# Side-chain swaps in a minibinder against the Mhun_2739 MPN domain

The binder covers a surface formed by two helices and their adjoining loops on the MPN domain of UPF0758 protein Mhun_2739, from Methanospirillum hungatei JF-1. It is a 67-residue minibinder that meets this surface with its first and third helices. All structures and outcomes here are computed predictions of binding, not measurements.

Target sequence: RITEPDHILKISEVTDLSGKSQEHFLVTTLNGASEVICTRTITMGLLNHSLVHPREVFADAITDRAAAIICIHNHPSGNPEPSSEDITVTRQLSEAGKILGISLLDHLIYTKGKVTSLRSLGYL

Starting binder: QKLSKKERKKFLRKKYVKIIGEAIKFLAKNDGISEEKYEKKMEKLENSGITTEDEFWDYMAKVFKEN

Each variant is made from the best design so far, the incumbent, and compared with it. Swaps always refer to binder residues.

## D31->E

Binder D31, in helix 1, forms a salt bridge with target R55. With glutamate there, the design ranks better and becomes the incumbent. The bridge persists, while binder F26 gains contact with target E95 and binder K65 hydrogen-bonds to target T63. The longer acid may let the binder settle more comfortably.

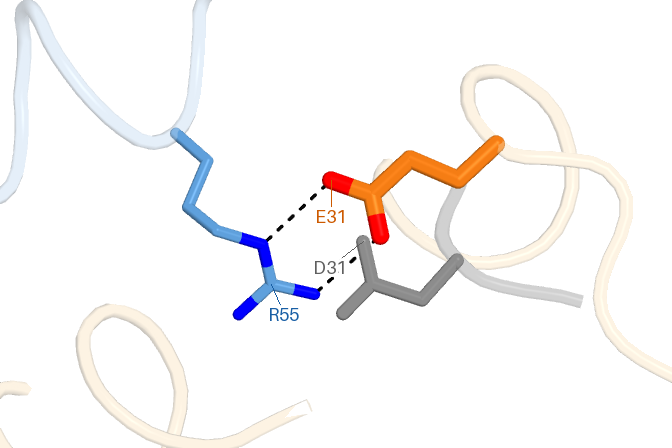
D31->E beside target R55, with the old side chain gray, the new one orange and target residues blue. Only one of the repeated predictions is pictured each time, with dashes for its possible hydrogen bonds; the discussion ignores those that don't recur across predictions.

## I19->V and F64->Y

Binder I19 grazes target I99. Binder F64, in helix 3, lies against target R55, F58, A59, I62 and L100, with a backbone hydrogen bond to R55. The variant ranks far worse and cannot be placed reliably on the target. Tyrosine's hydroxyl may suit this largely nonpolar site poorly, though the swaps are not separated.

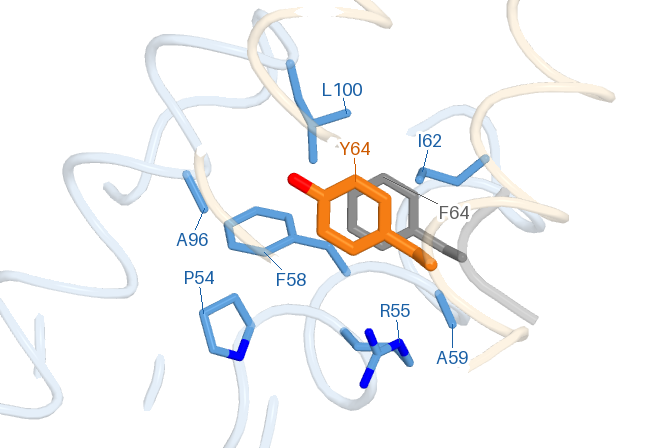
F64->Y among target P54, R55, F58, A59, I62, A96 and L100.

## Q1->S and F64->L

Binder Q1 has no lasting target contact, whereas F64 reaches from target R55 to L100. This pair ranks far worse, with no dependable docking geometry. Given their locations, loss of the ring is the likelier cause.

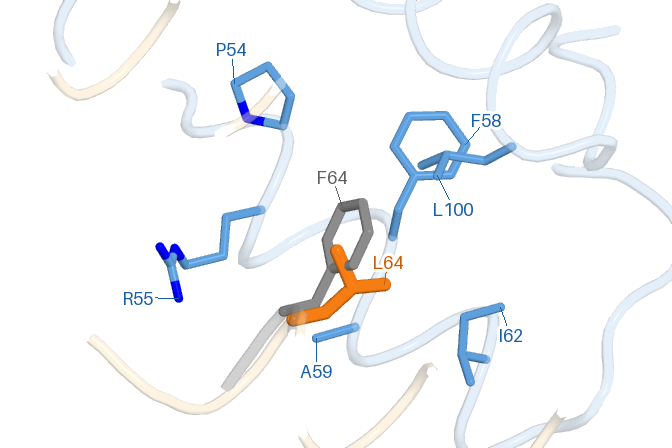
F64->L among target P54, R55, F58, A59, I62 and L100.

## W57->V and M60->W

In helix 3, binder W57 touches target I62, R65 and I102, and binder M60 touches target I62 and L100. Swapping both ranks far worse and leaves the binder's position uncertain. Tryptophan may crowd position 60, or valine may leave a gap at 57.

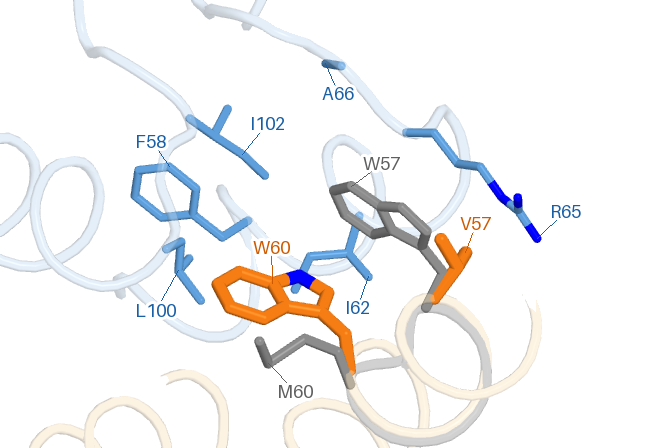
W57->V and M60->W, overlaid on the earlier design's pose, near target F58, I62, R65, L100 and I102.

## F64->L

Leucine alone now replaces binder F64, which rests against target R55, F58, A59, I62 and L100. The design ranks far worse, and no convincing complex emerges. In this incumbent, the smaller side chain probably leaves too much nonpolar space unfilled.

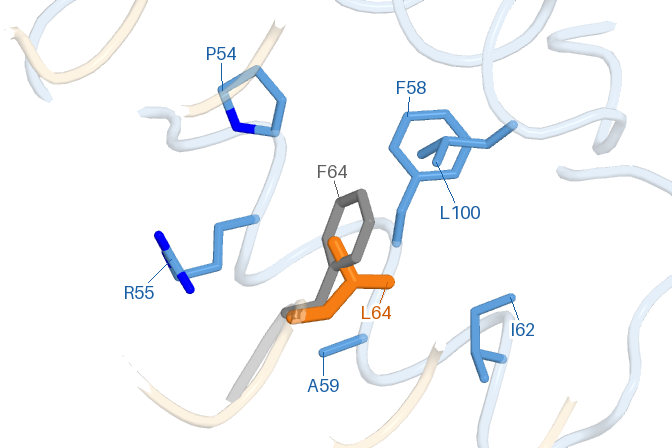
F64->L beside target P54, R55, F58, A59, I62 and L100.

## L27->R and E31->K

Binder L27 leans on target R55, and binder E31 pairs with that arginine's charge. The variant ranks far worse, without a settled placement. Losing the salt bridge and putting positive charges beside an arginine plausibly turns attraction into repulsion.

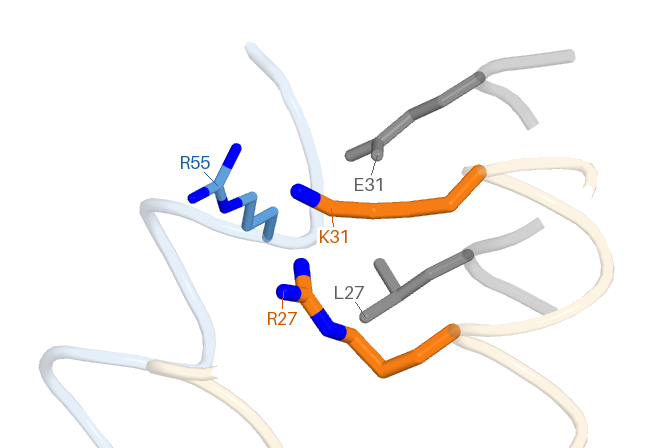
L27->R and E31->K beside target R55.

## W57->R

Binder W57 covers target I62, R65 and I102. Arginine leaves the ranking about level, so the incumbent stays. The new side chain touches target R65 despite their like charges, and binder D54 loses its salt bridge to that residue. Neither the indole nor that bridge appears essential.

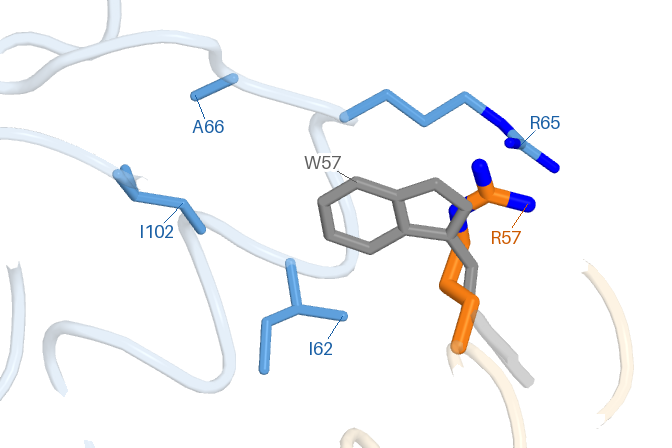
W57->R near target I62, R65, A66 and I102.

## A23->M and F64->L

Binder A23, in helix 1, only brushes target I99 and L100, while binder F64 contacts target R55, F58, A59, I62 and L100. This combination ranks far better, and both swaps carry forward.

Binder M23 fits against target A96, I99 and L100. Binder L64 keeps target R55, F58 and A59 but gives up I62 and L100. Contacts from binder D54 and W57 to target R65 disappear, as does the hydrogen bond to target T63. Because F64->L alone ranks far worse, methionine accounts for the reversal, probably by filling nonpolar space around target L100 that leucine cannot reach.

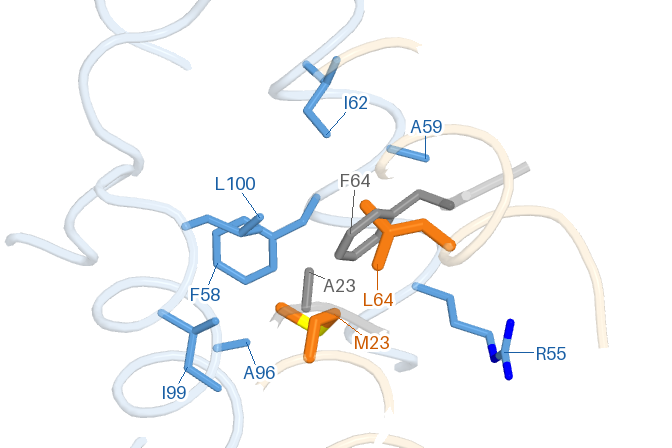
A23->M and F64->L among target R55, F58, A59, I62, A96, I99 and L100.

## N30->L and K65->R

Binder N30 skims target Q92, and binder K65 rests on target A59. The variant ranks better and takes over as incumbent.

Binder L30 meets target H53, P54 and Q92, and neighboring E31 now touches and hydrogen-bonds to target H53. Binder R65 hydrogen-bonds to target T63 and the backbone of target A59. The broader packing, the added hydrogen bonds or both could explain the gain.

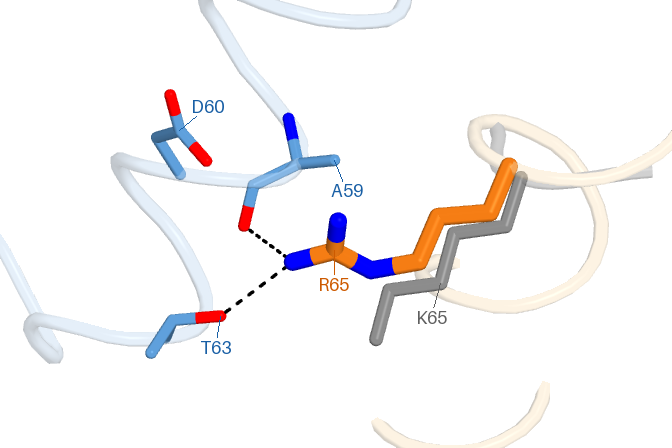
K65->R near target A59, D60 and T63.

## E22->Q and E46->L

Binder E22 makes glancing contact with target I99, while binder E46, in helix 2, has no persistent target partner. Together the swaps rank far worse. Yet binder Q22 sits against target I99, binder Y38 and D54 gain polar contacts, and binder W57 trades target I102 for L100. These contacts do not explain the drop.

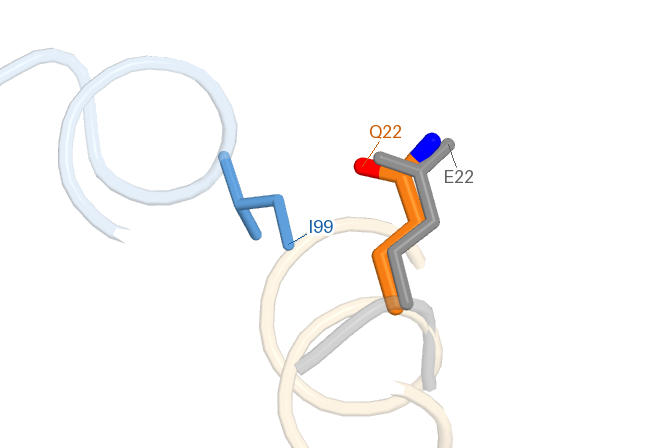
E22->Q beside target I99.

## A61->I and L64->A

Binder A61 just reaches target I62, and binder L64 lies against target R55, F58 and A59. The result ranks far worse. Binder I61 contacts target A59 and I62, but binder A64 packs only against target A59, and binder R65 loses its hydrogen bond to that residue's backbone. Added bulk at 61 apparently cannot replace the bulk lost at 64.

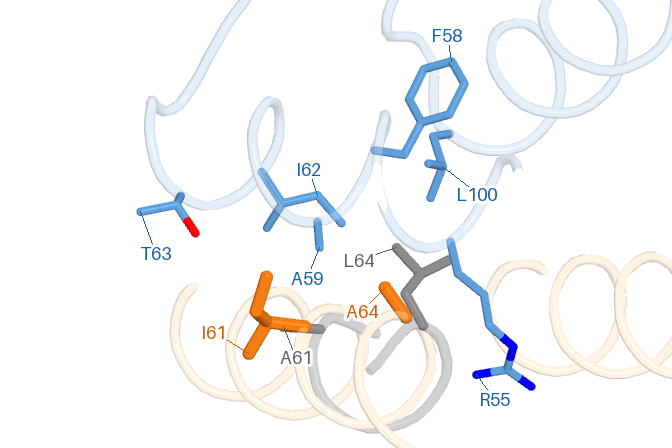
A61->I and L64->A among target R55, F58, A59, I62, T63 and L100.

## W57->R and V63->F

Binder W57 now touches target I62 and I102, and binder V63 makes a backbone hydrogen bond to target R55. The ranking is essentially unchanged, and neither swap is kept. Binder R57 contacts target I62 and the like-charged target R65, with which binder D54 regains its salt bridge. Binder F63 retains the backbone bond, which presumably depends little on the side chain.

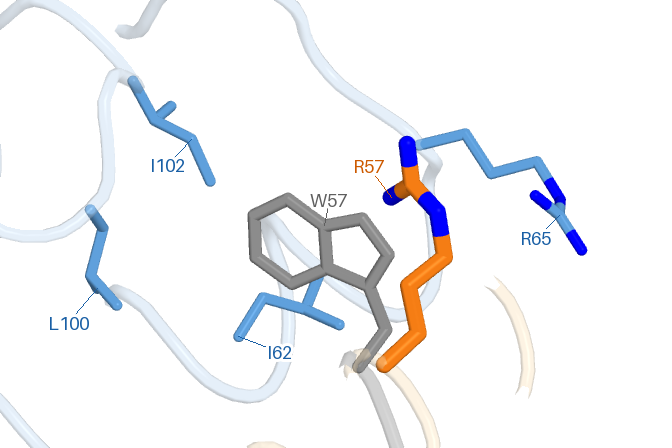
W57->R near target I62, R65, L100 and I102.

## M23->I and M60->Y

Binder M23 lies across target A96, I99 and L100, and binder M60 meets target I62 and L100. Replacing both ranks far worse, with no trustworthy arrangement of the complex. Flexible methionines may fit where branched isoleucine or bulky tyrosine cannot, though either swap could be responsible.

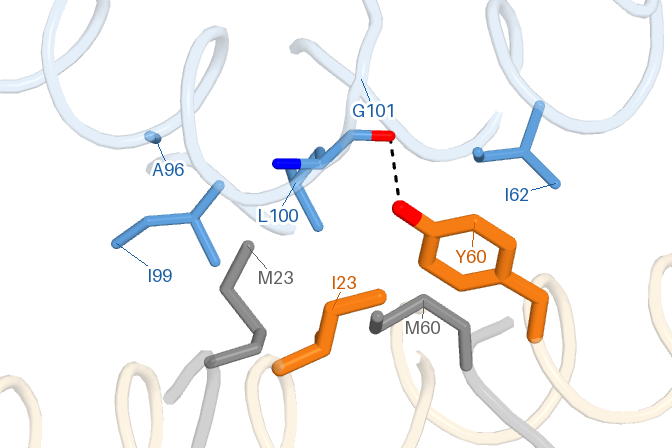
M23->I and M60->Y near target I62, A96, I99, L100 and G101.

## M23->L and R65->V

Binder M23 spans target A96, I99 and L100, while binder R65 hydrogen-bonds to target A59 and T63. This variant ranks far worse. Binder L23 retains only target L100, and binder V65 scarcely reaches target R55 and A59. Reduced nonpolar coverage and lost hydrogen bonds may both contribute.

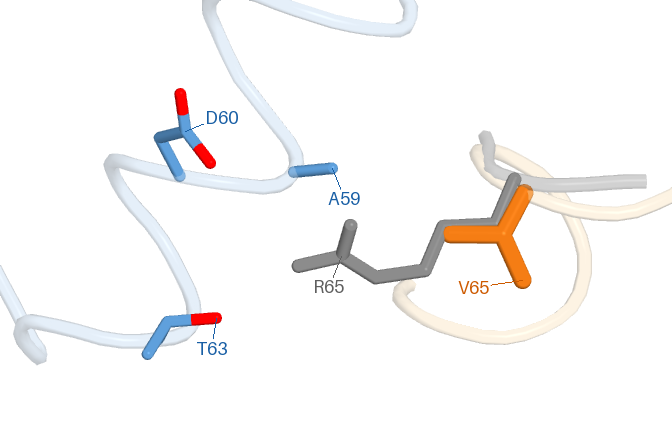
R65->V near target A59, D60 and T63.

## E31->D and L64->F

Both swaps restore starting residues. Binder E31 engages target H53 and R55, and binder L64 touches target R55, F58 and A59. The reversion ranks worse.

Binder D31 keeps the hydrogen bond and salt bridge but loses glutamate's packing. Binder F64 reaches target I62 and L100 again, while binder M60 loses target I62, and binder F26 and L30 lose target Q92. The earlier gain from D31->E suggests that the shorter acid contributes, so the preference at 64 alongside M23 remains unsettled.

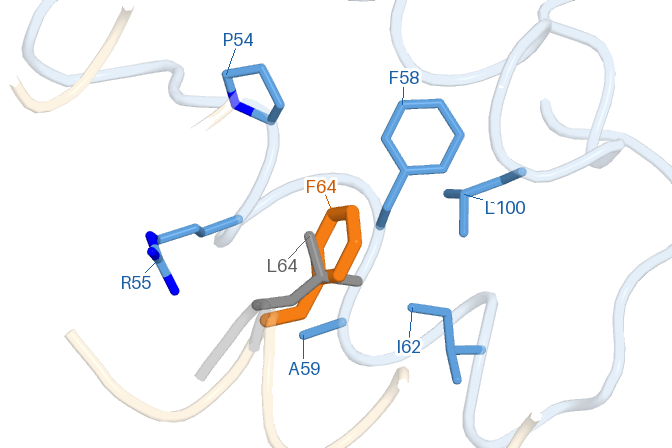
L64->F among target P54, R55, F58, A59, I62 and L100.

## I19->P and F26->R

Binder I19 contacts target I99, and binder F26 spreads over target P54, Q92, E95, A96 and I99. The design ranks far worse, and the binder shifts on the target. Binder P19 holds no stable contact, and binder R26 keeps only target I99. Proline may distort helix 1, and arginine is probably a poor substitute for the broad nonpolar ring.

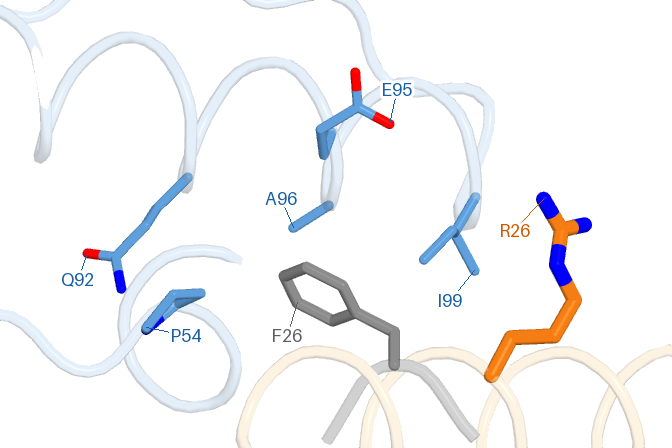
F26->R near target P54, Q92, E95, A96 and I99.

## The final design

The best design is the incumbent established by N30->L and K65->R, which also carries D31->E, A23->M and F64->L. It ranks far better than the start, and its interface is predicted with confidence.

Final binder: QKLSKKERKKFLRKKYVKIIGEMIKFLAKLEGISEEKYEKKMEKLENSGITTEDEFWDYMAKVLREN

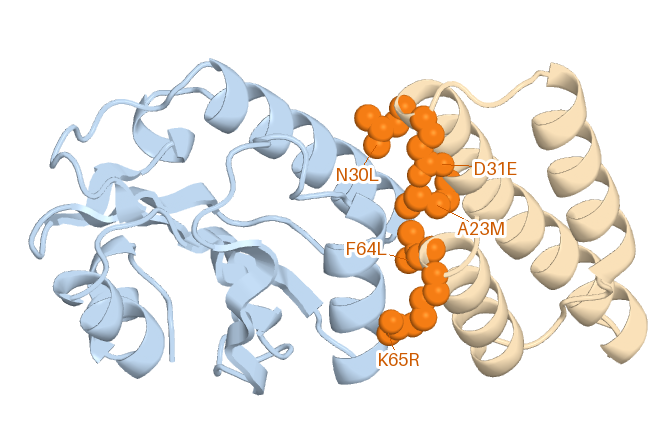
The final complex, with the target pale blue, the binder pale orange and side chains that differ from the start as orange spheres.

## What this target wants from a binder

The predictions favor nonpolar coverage of both target helices. On binder helix 1, that means methionine at 23 against target A96, I99 and L100, phenylalanine at 26, and probably leucine at 30 near target H53 and P54. On helix 3, the favored designs keep methionine at 60 and a substantial hydrophobic residue at 64, where leucine is favored only alongside M23.

Around this core, the predictions favor glutamate at 31 to pair with target R55, backbone hydrogen bonds from the binder's C-terminal end to the same arginine, and probably arginine at 65 to reach target A59 and T63. Binder position 57 tolerates arginine, and 63 appears to accept phenylalanine.

The predictions argue against positive charges beside target R55, and against shrinking position 64 while 23 stays small. Alanine or tyrosine at 64, branched residues at 23, large aromatics at 60, valine at 65, arginine at 26 and proline at 19 also look best avoided, although each is tested only alongside another swap.